Nanobody designs against a Streptococcus DUF4325 domain-containing protein

The target was a DUF4325 domain-containing protein from Streptococcus, possibly a single domain of it: MKRIELEFEDKTLIGLYGRSFGINVFDKQVKNEAKDESKVILVFPRYIETVGSSFAQGLLSEDLERFGYEYVRNKYQIVSETKGFEKQFWRGFVNE

The starting binder was a nanobody, numbered sequentially along its chain: DVQLVESGGGVVQPGGSLRLSCVASGYTSSIAVIGWYRQAPGKEREKVAHIFIDGRIRYADSAKGRFTISRDESKNTVYLQMNSLRPEDTAAYYCRAQSDTDPNSYWGQGTLVTVSS

Predicted complex (target, then binder):
């Protein structure tokens, strides 16, 4: 099980939005560390208090397109100090 | 695009109150979070208070108990009620919004608050 602590250059950010931003974060911070892992914990920093569906979908889009929703939901665990963050992260995946 | 215009700044004595307004226009339905930052001369810009589209509110420690953020959706306006003002609250106050569809942030031009005797 691999633990990846995500970081963002702009510390004034409160929320993560945009599909392209999600794709970029995966490519830079997740892809190489996650490629041989069956379980990955993605830890979001405390200053990030909300996440948009487009960002979440972009972040996991490569694995989603290759392996489908069930694989992605089982591989990735979302961790944050913000109450309800995990539910927000997965919300966009439920409606598709 | 979203445009933000702040107002309500001014000069006030310690212990006084001010109410800042931030009027949003343009593609305001894309706003996922909106709130206030401040920057004192020679210092870094810091978070003050934010309100999320789902109604959650967050305050910086320096603002808790003295400042109140609120929103009037019918007017696309966010307010910061500042009470018990101190000289340390002297700063340019900026409204900021983040869009839910892209990584862009939108900033107002700022309104100056001066707290001095």
């Amino acid at each position: 099980m691999k633990r990846i602590e995500l970081e963002f250059e702009d510390k004034t950010l409160i929320g993560l939005y945009g599909r392209s931003f999600g794709i970029n974060v995966f490519d830079k911070q997740v892809k190489n560390e996650a490629k041989d892992e069956s379980k990955v914990i993605l830890v979001f920093p405390r200053y990030i208090e909300t996440v948009g569906s487009s960002f979440a979908q972009g972040l996991l889009s490569e694995d989603l397109e290759r392996f489908g929703y069930e694989y992605v939901r089982n591989k990735y665990q979302i961790v944050s100090e913000t109450k309800g963050f995990e539910k927000q992260f997965w919300r966009g995946f439920v409606n598709e | 695009d979203v445009q933000l215009v702040e107002s309500g700044g001014g000069v006030v004595q310690p212990g006084g109150s001010l109410r800042l307004s931030c009027v949003a226009s343009g593609y305001t339905s894309s706003i996922a979070v909106i709130g206030w930052y401040r920057q004192a001369p020679g210092k870094e810009r810091e978070k003050v208070a934010h309100i999320f589209i789902d109604g959650r509110i967050r305050y910086a420690d320096s603002a808790k108990g003295r400042f109140t953020i609120s929103r009037d959706e019918s007017k696309n306006t966010v307010y910061l009620q500042m009470n018990s003002l101190r000289p340390e609250d002297t700063a340019a106050y900026y409204c900021r919004a983040q869009s839910d569809t892209d990584p862009n942030s939108y900033w107002g031009q700022g309104t100056l608050v001066t707290v001095s005797s």

All structures and outcomes here come from computed predictions, and no affinity was measured.

The first design made the replacements A32F+D102M in the binder. A32 in CDR1 had rested against target Y17, while D102 in CDR3 only grazed target Y17 and G18. The pair ranked worse than the starting sequence. No reliable binding arrangement emerged, so crowding of the target tyrosine by the larger phenylalanine was only a guess.

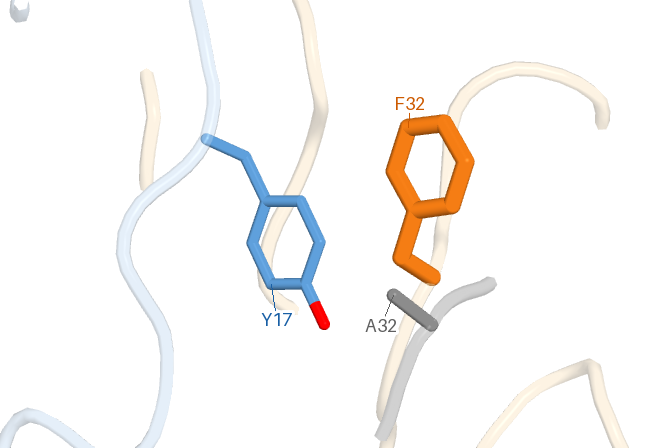
A32F beside target Y17, with the old side chain in gray, the new one in orange and the target in blue. These views use one predicted model apiece and draw its polar contacts as dashes; the text follows the consensus of the predictions, so the two can differ.

D102N changed that same CDR3 aspartate alone, at the fringe of target Y17 and G18. It was predicted to be neutral and was not kept. Asparagine made the same faint contacts, suggesting that the negative charge mattered little here.

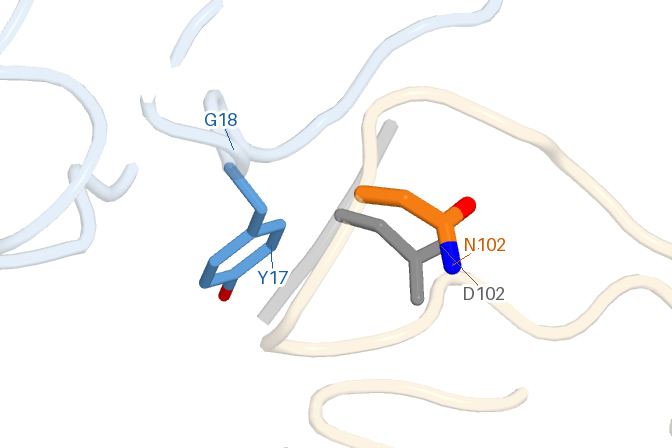
D102N with target Y17 and G18.

Q98T+D102L paired another change at 102 with one at Q98 in CDR3, which had hydrogen-bonded to the backbone of target I14 and G15 and leaned on target Y17. The calculation disfavored this design. Its placement on the target was uncertain. Threonine may have been too short to reach the backbone, although the leucine could also have contributed.

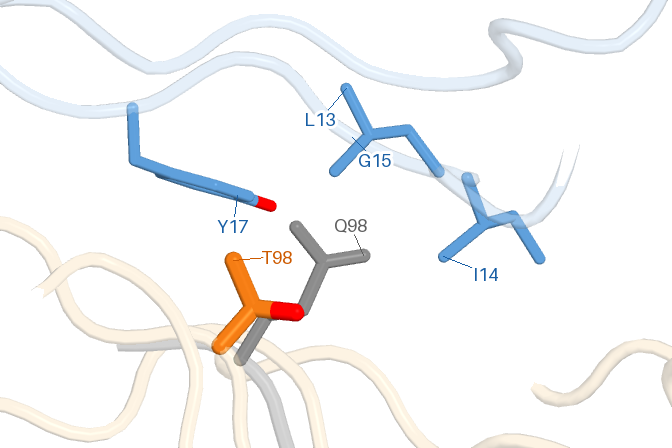
Q98T with target L13, I14, G15 and Y17.

In H50Y+P103E, the outgoing CDR2 histidine had lain against target I14, and the CDR3 proline against target F21. Predicted affinity rose sharply, and this became the parent sequence. Y50 kept the I14 contact and also reached target E49, with which it formed a hydrogen bond. E103 stayed against F21 and gained a backbone-to-backbone hydrogen bond with target Y17. A longer ring bearing a hydroxyl suited a nonpolar residue beside an acid, and removing proline freed a backbone NH, so either replacement could have helped.

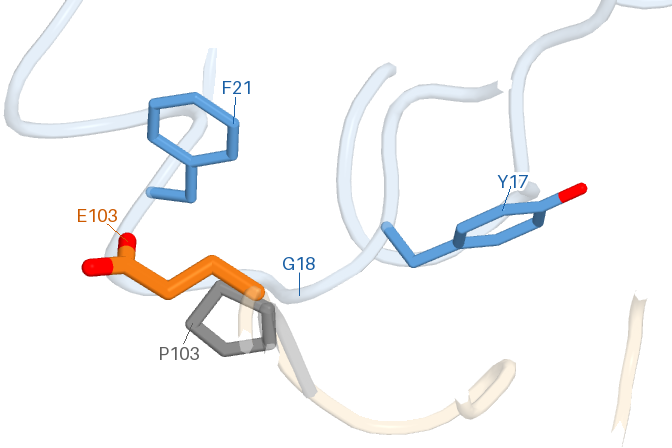
P103E with target Y17, G18 and F21.

A32Y+R96M altered the alanine beside target Y17 and a CDR3 arginine. R96 had formed a salt bridge with target D10, hydrogen-bonded to target T12, including its backbone, and touched target L13. The design ranked far worse than the parent sequence. The model could not place it with confidence. Methionine could supply neither the charge nor the hydrogen bond donors of arginine, and a bulky ring at 32 may have added to the cost.

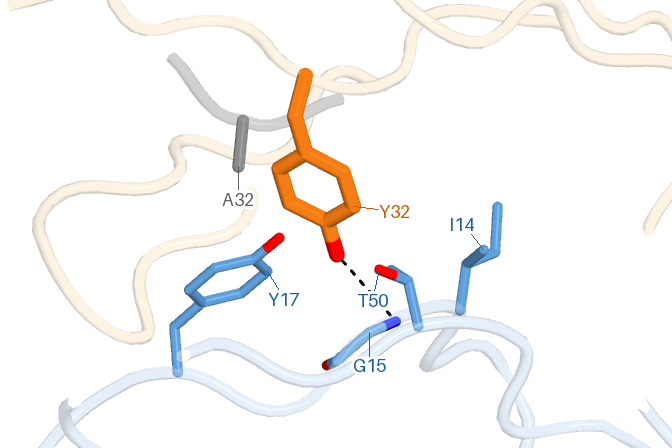
A32Y with target I14, G15, Y17 and T50.

V33I+Y50F changed two residues that sat against target I14: V33 in CDR1, and Y50, which also touched and hydrogen-bonded to target E49. This was computed to be strongly unfavorable. I33 extended to target T50, whereas F50 retained I14 but lost E49 altogether. The missing hydroxyl was a likely cause, though strain from the larger residue at 33 could not be excluded.

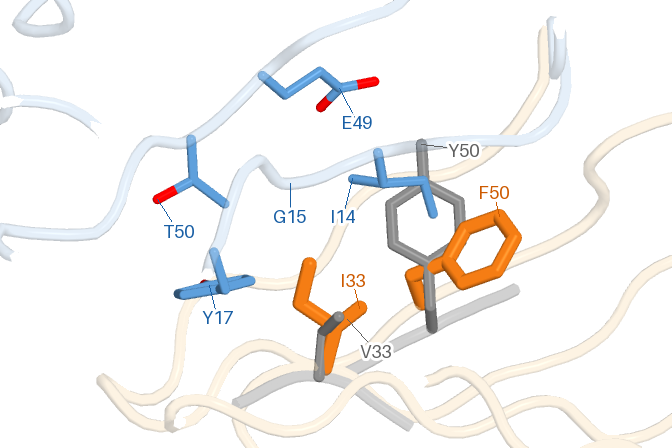
V33I+Y50F with target I14, G15, Y17, E49 and T50.

S99E+D102N involved two peripheral CDR3 residues, the serine brushing target Y17 and the aspartate brushing target Y17 and G18. The combination was predicted to be beneficial and became the parent sequence. Both new residues remained peripheral, but binder framework residue Y37 gained contact with target I14. The earlier neutrality of D102N pointed toward E99, though that test had used a different background. A subtle change in how the binder sat may have been responsible.

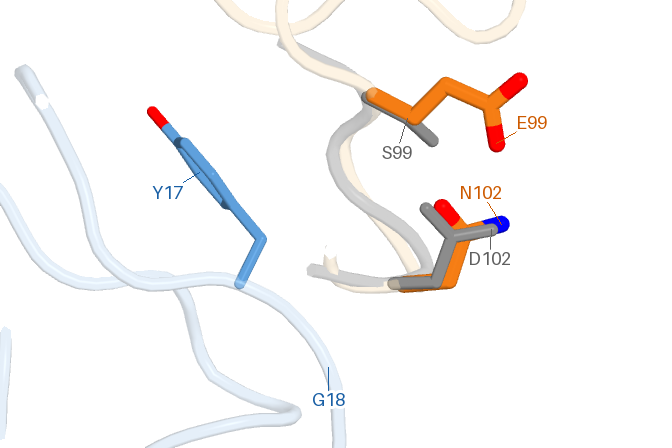
S99E+D102N with target Y17 and G18.

Next came E99Y+D100W in CDR3, where E99 had been only just in contact with target Y17, and D100 with target Y17 and S54. Predicted affinity fell. W100 settled against Y17, while Y99 stayed at the margin. Added aromatic contact was evidently not enough to make the pair worthwhile.

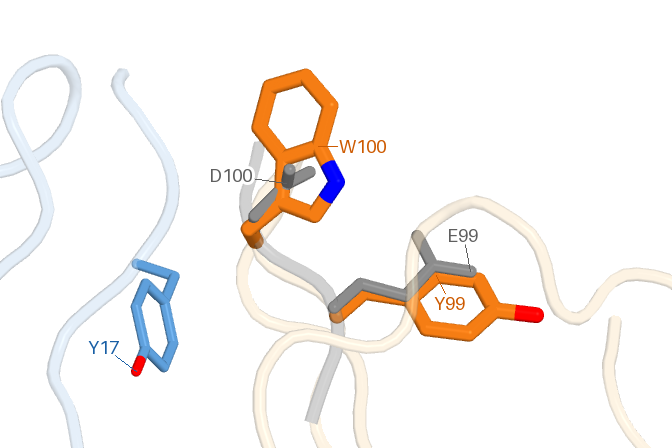
E99Y+D100W with target Y17.

Y50H+N102P restored histidine in place of the tyrosine that spanned target I14 and E49, and replaced the asparagine near target Y17 and G18. The calculation strongly disfavored the pair. There was no dependable model of the complex. Histidine had not engaged E49 in the starting design, and proline may also have forced an unsuitable bend in CDR3.

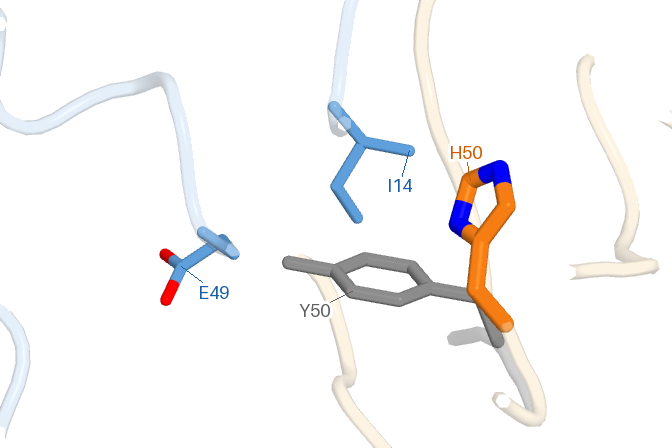
Y50H with target I14 and E49.

E99Y was then tested alone, replacing the glutamate that skimmed target Y17. It ranked worse than the parent sequence. The tyrosine made the same marginal contact, so the contacts offered no explanation. The result did show that E99Y could account for the decline of E99Y+D100W, leaving the tryptophan's effect unresolved.

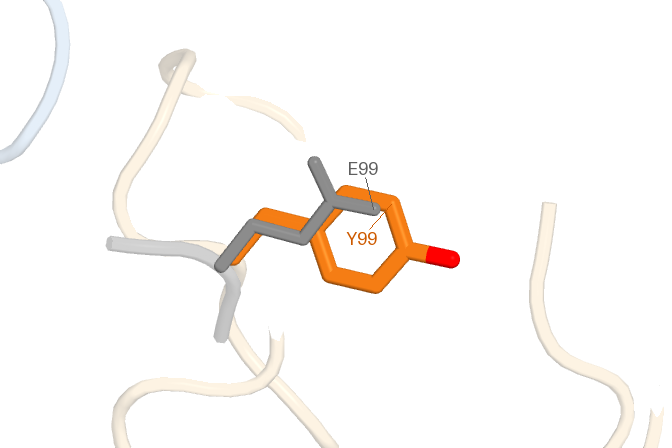
E99Y, with no target residue near enough to be drawn.

R58T replaced the CDR2 arginine that formed a salt bridge with target E49. Predicted affinity dropped steeply. Threonine, short and uncharged, hardly reached E49. Because this was a single replacement, it gave good evidence that the model valued a long, positive side chain opposite that acid.

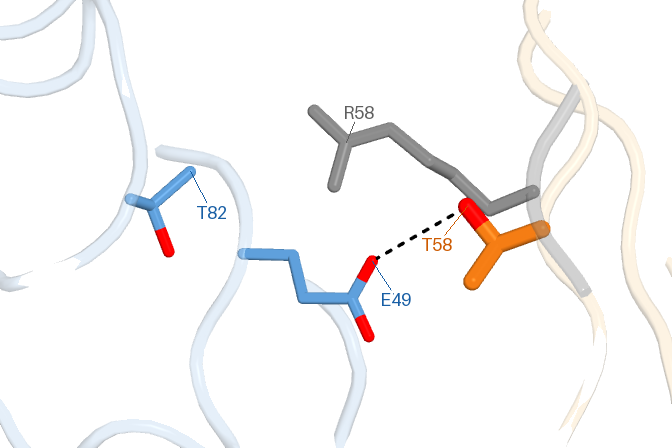
R58T with target E49 and T82.

E99D shortened the glutamate at the edge of target Y17 by one methylene while keeping its charge. It was predicted to be strongly deleterious. The slight contact with Y17 was unchanged. Negative charge alone was therefore insufficient, and side-chain reach or the loop's conformational preferences may have mattered.

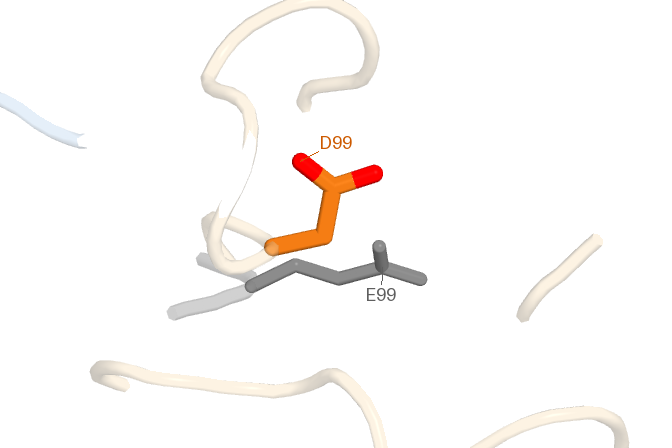
E99D, with no target residue near enough to be drawn.

N102Q added a methylene to the amide that lay loosely beside target Y17 and G18. This design ranked far worse. Glutamine kept those faint contacts, but binder Y37 lost its contact with target I14. Position 102 may thus have acted indirectly, through the shape of CDR3, which would fit the earlier equivalence of the similarly sized aspartate and asparagine.

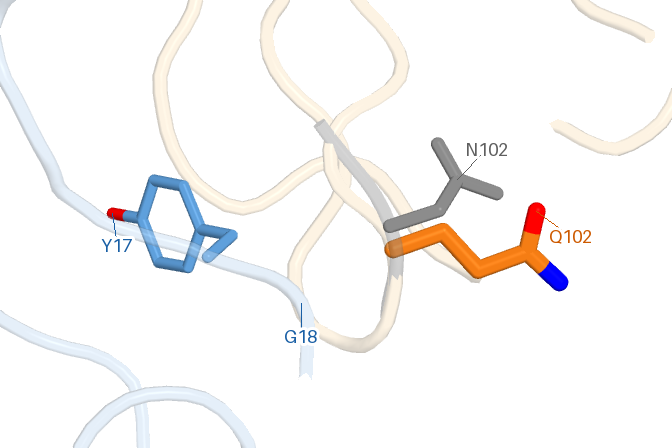
N102Q with target Y17 and G18.

D54V+Q98L changed a CDR2 aspartate with no consistent target contact, together with the glutamine that bonded to the backbone of target I14 and G15 and touched target Y17. The result was computed to be highly unfavorable, and the binder's position was poorly defined. Leucine has no side-chain hydrogen bonding groups, so loss of the glutamine amide was a plausible cause here, as with Q98T. Neither design isolated it.

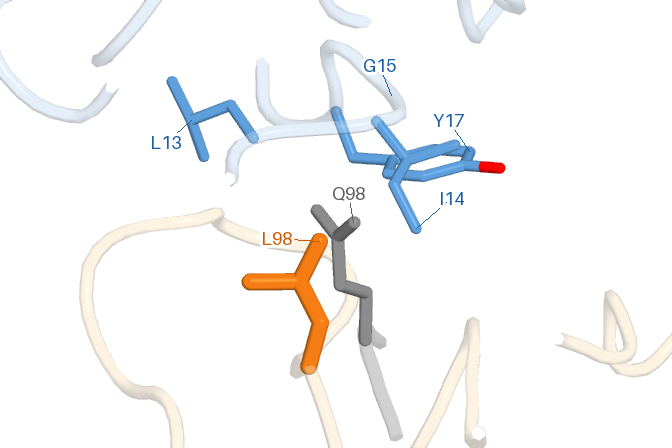
Q98L with target L13, I14, G15 and Y17.

Y50L+D100A removed the tyrosine contacting target I14 and E49 and the aspartate lightly touching target Y17 and S54. Predicted affinity fell a long way. L50 held on to I14 but not E49, A100 only brushed Y17, and binder Y37 lost I14. As with phenylalanine, nonpolar contact at 50 seemed an inadequate substitute for the hydroxyl, although the alanine's share was unknown.

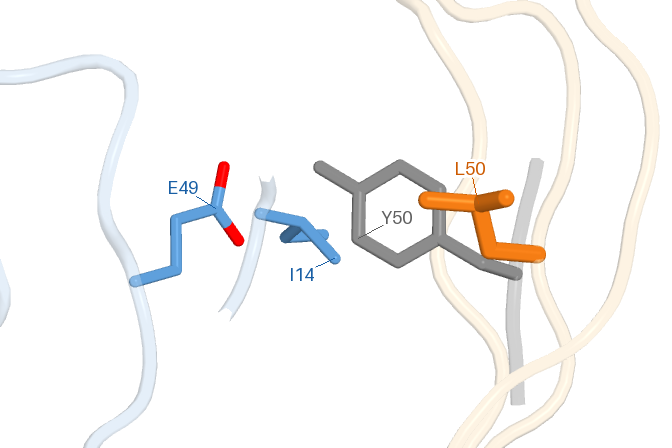
Y50L with target I14 and E49.

R56N+D100L replaced that same aspartate and a CDR2 arginine. R56 had hydrogen-bonded to target T50 at the start but now only grazed target T50 and Q88. The calculation favored this design, and it became the parent sequence. N56 made no lasting target contact, L100 lay against target Y17, and binder R58 gained a hydrogen bond to the backbone of target E49. Leucine probably suited the aromatic ring better than a carboxylate had, but the two replacements were not separated.

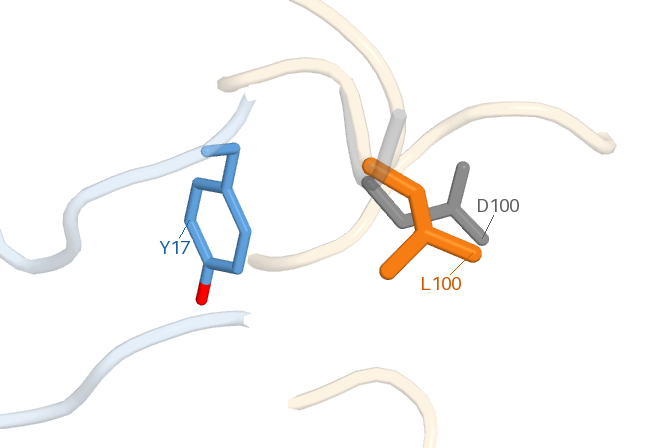
D100L with target Y17.

T101L changed a CDR3 threonine in slight contact with target G18, R19 and S54. It ranked better and was carried forward as the parent sequence. Leucine touched the same residues just as lightly, so the contacts did not explain the gain. Removing a β-branched residue may have eased the loop's conformation.

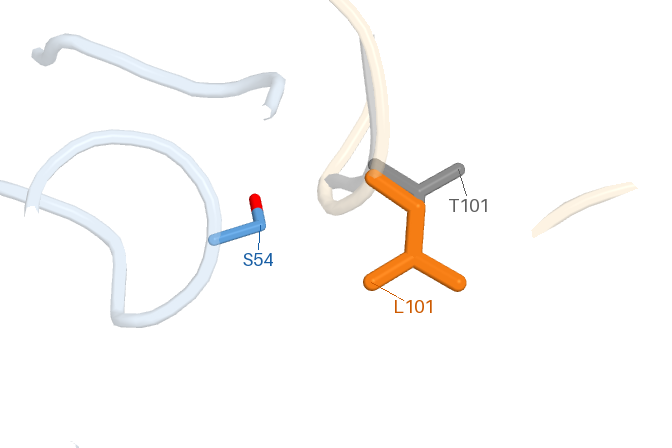
T101L with target S54.

E99L+N102G replaced the glutamate bordering target Y17 and the asparagine bordering target Y17 and G18. The pair was predicted to be strongly deleterious. The contacts were essentially unchanged and gave no reason. Glycine may have loosened the loop, and other departures from E99 had already fared poorly.

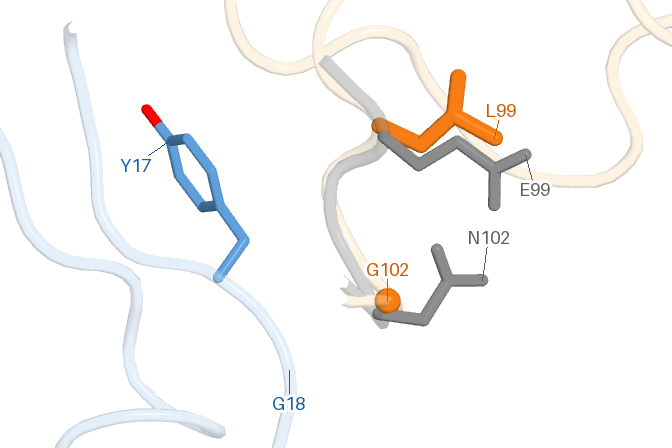
E99L+N102G with target Y17 and G18.

The best design overall carried H50Y+R56N+S99E+D100L+T101L+D102N+P103E. It ranked far better than the start and had a confidently predicted interface: DVQLVESGGGVVQPGGSLRLSCVASGYTSSIAVIGWYRQAPGKEREKVAYIFIDGNIRYADSAKGRFTISRDESKNTVYLQMNSLRPEDTAAYYCRAQELLNENSYWGQGTLVTVSS

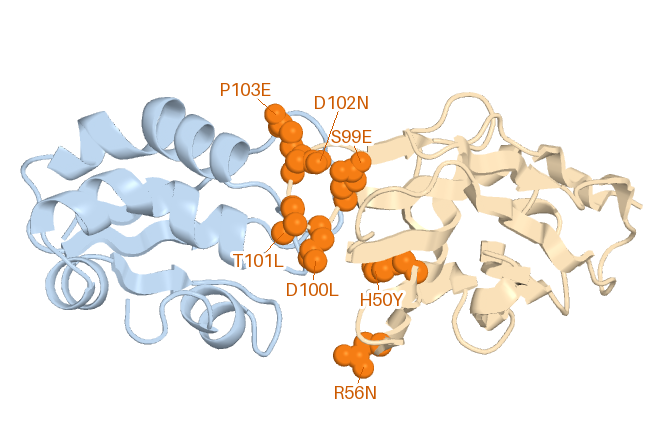
The whole final complex, with the target in pale blue, the binder in pale orange and the side chains that differ from the start as orange spheres.

The predictions favored a binder that surrounded target I14 with nonpolar surface and supplied polar partners for the acids and backbone nearby. Binder V33, Y37, K47, Y50 and F52 covered I14. Target E49 was met by salt bridges from binder R58 and K47 and a hydrogen bond from Y50. A long, positive side chain at 58 had the most direct support, while the case for tyrosine at 50 rested on paired replacements.

Along the target loop from D10 to G15, the favored designs kept arginine at binder position 96 for D10 and T12, and glutamine at 98 for the backbone of I14 and G15. Designs that made either one nonpolar ranked far worse, always alongside a second replacement. Binder Y37 and K47 also bonded to this loop's backbone and W107 touched target T12, though these framework residues were never varied. Target Y17 was contacted by binder A32, Q98 and L100, and target F21 by binder E103.

The calculations further favored glutamate at binder position 99, leucine at 101 and a short polar residue at 102, despite their slight contacts. They argued against shortening and neutralizing R58, putting tyrosine or aspartate at 99, or lengthening N102 to glutamine. With less certainty, they also argued against losing the Y50 hydroxyl or placing an aromatic ring at 32.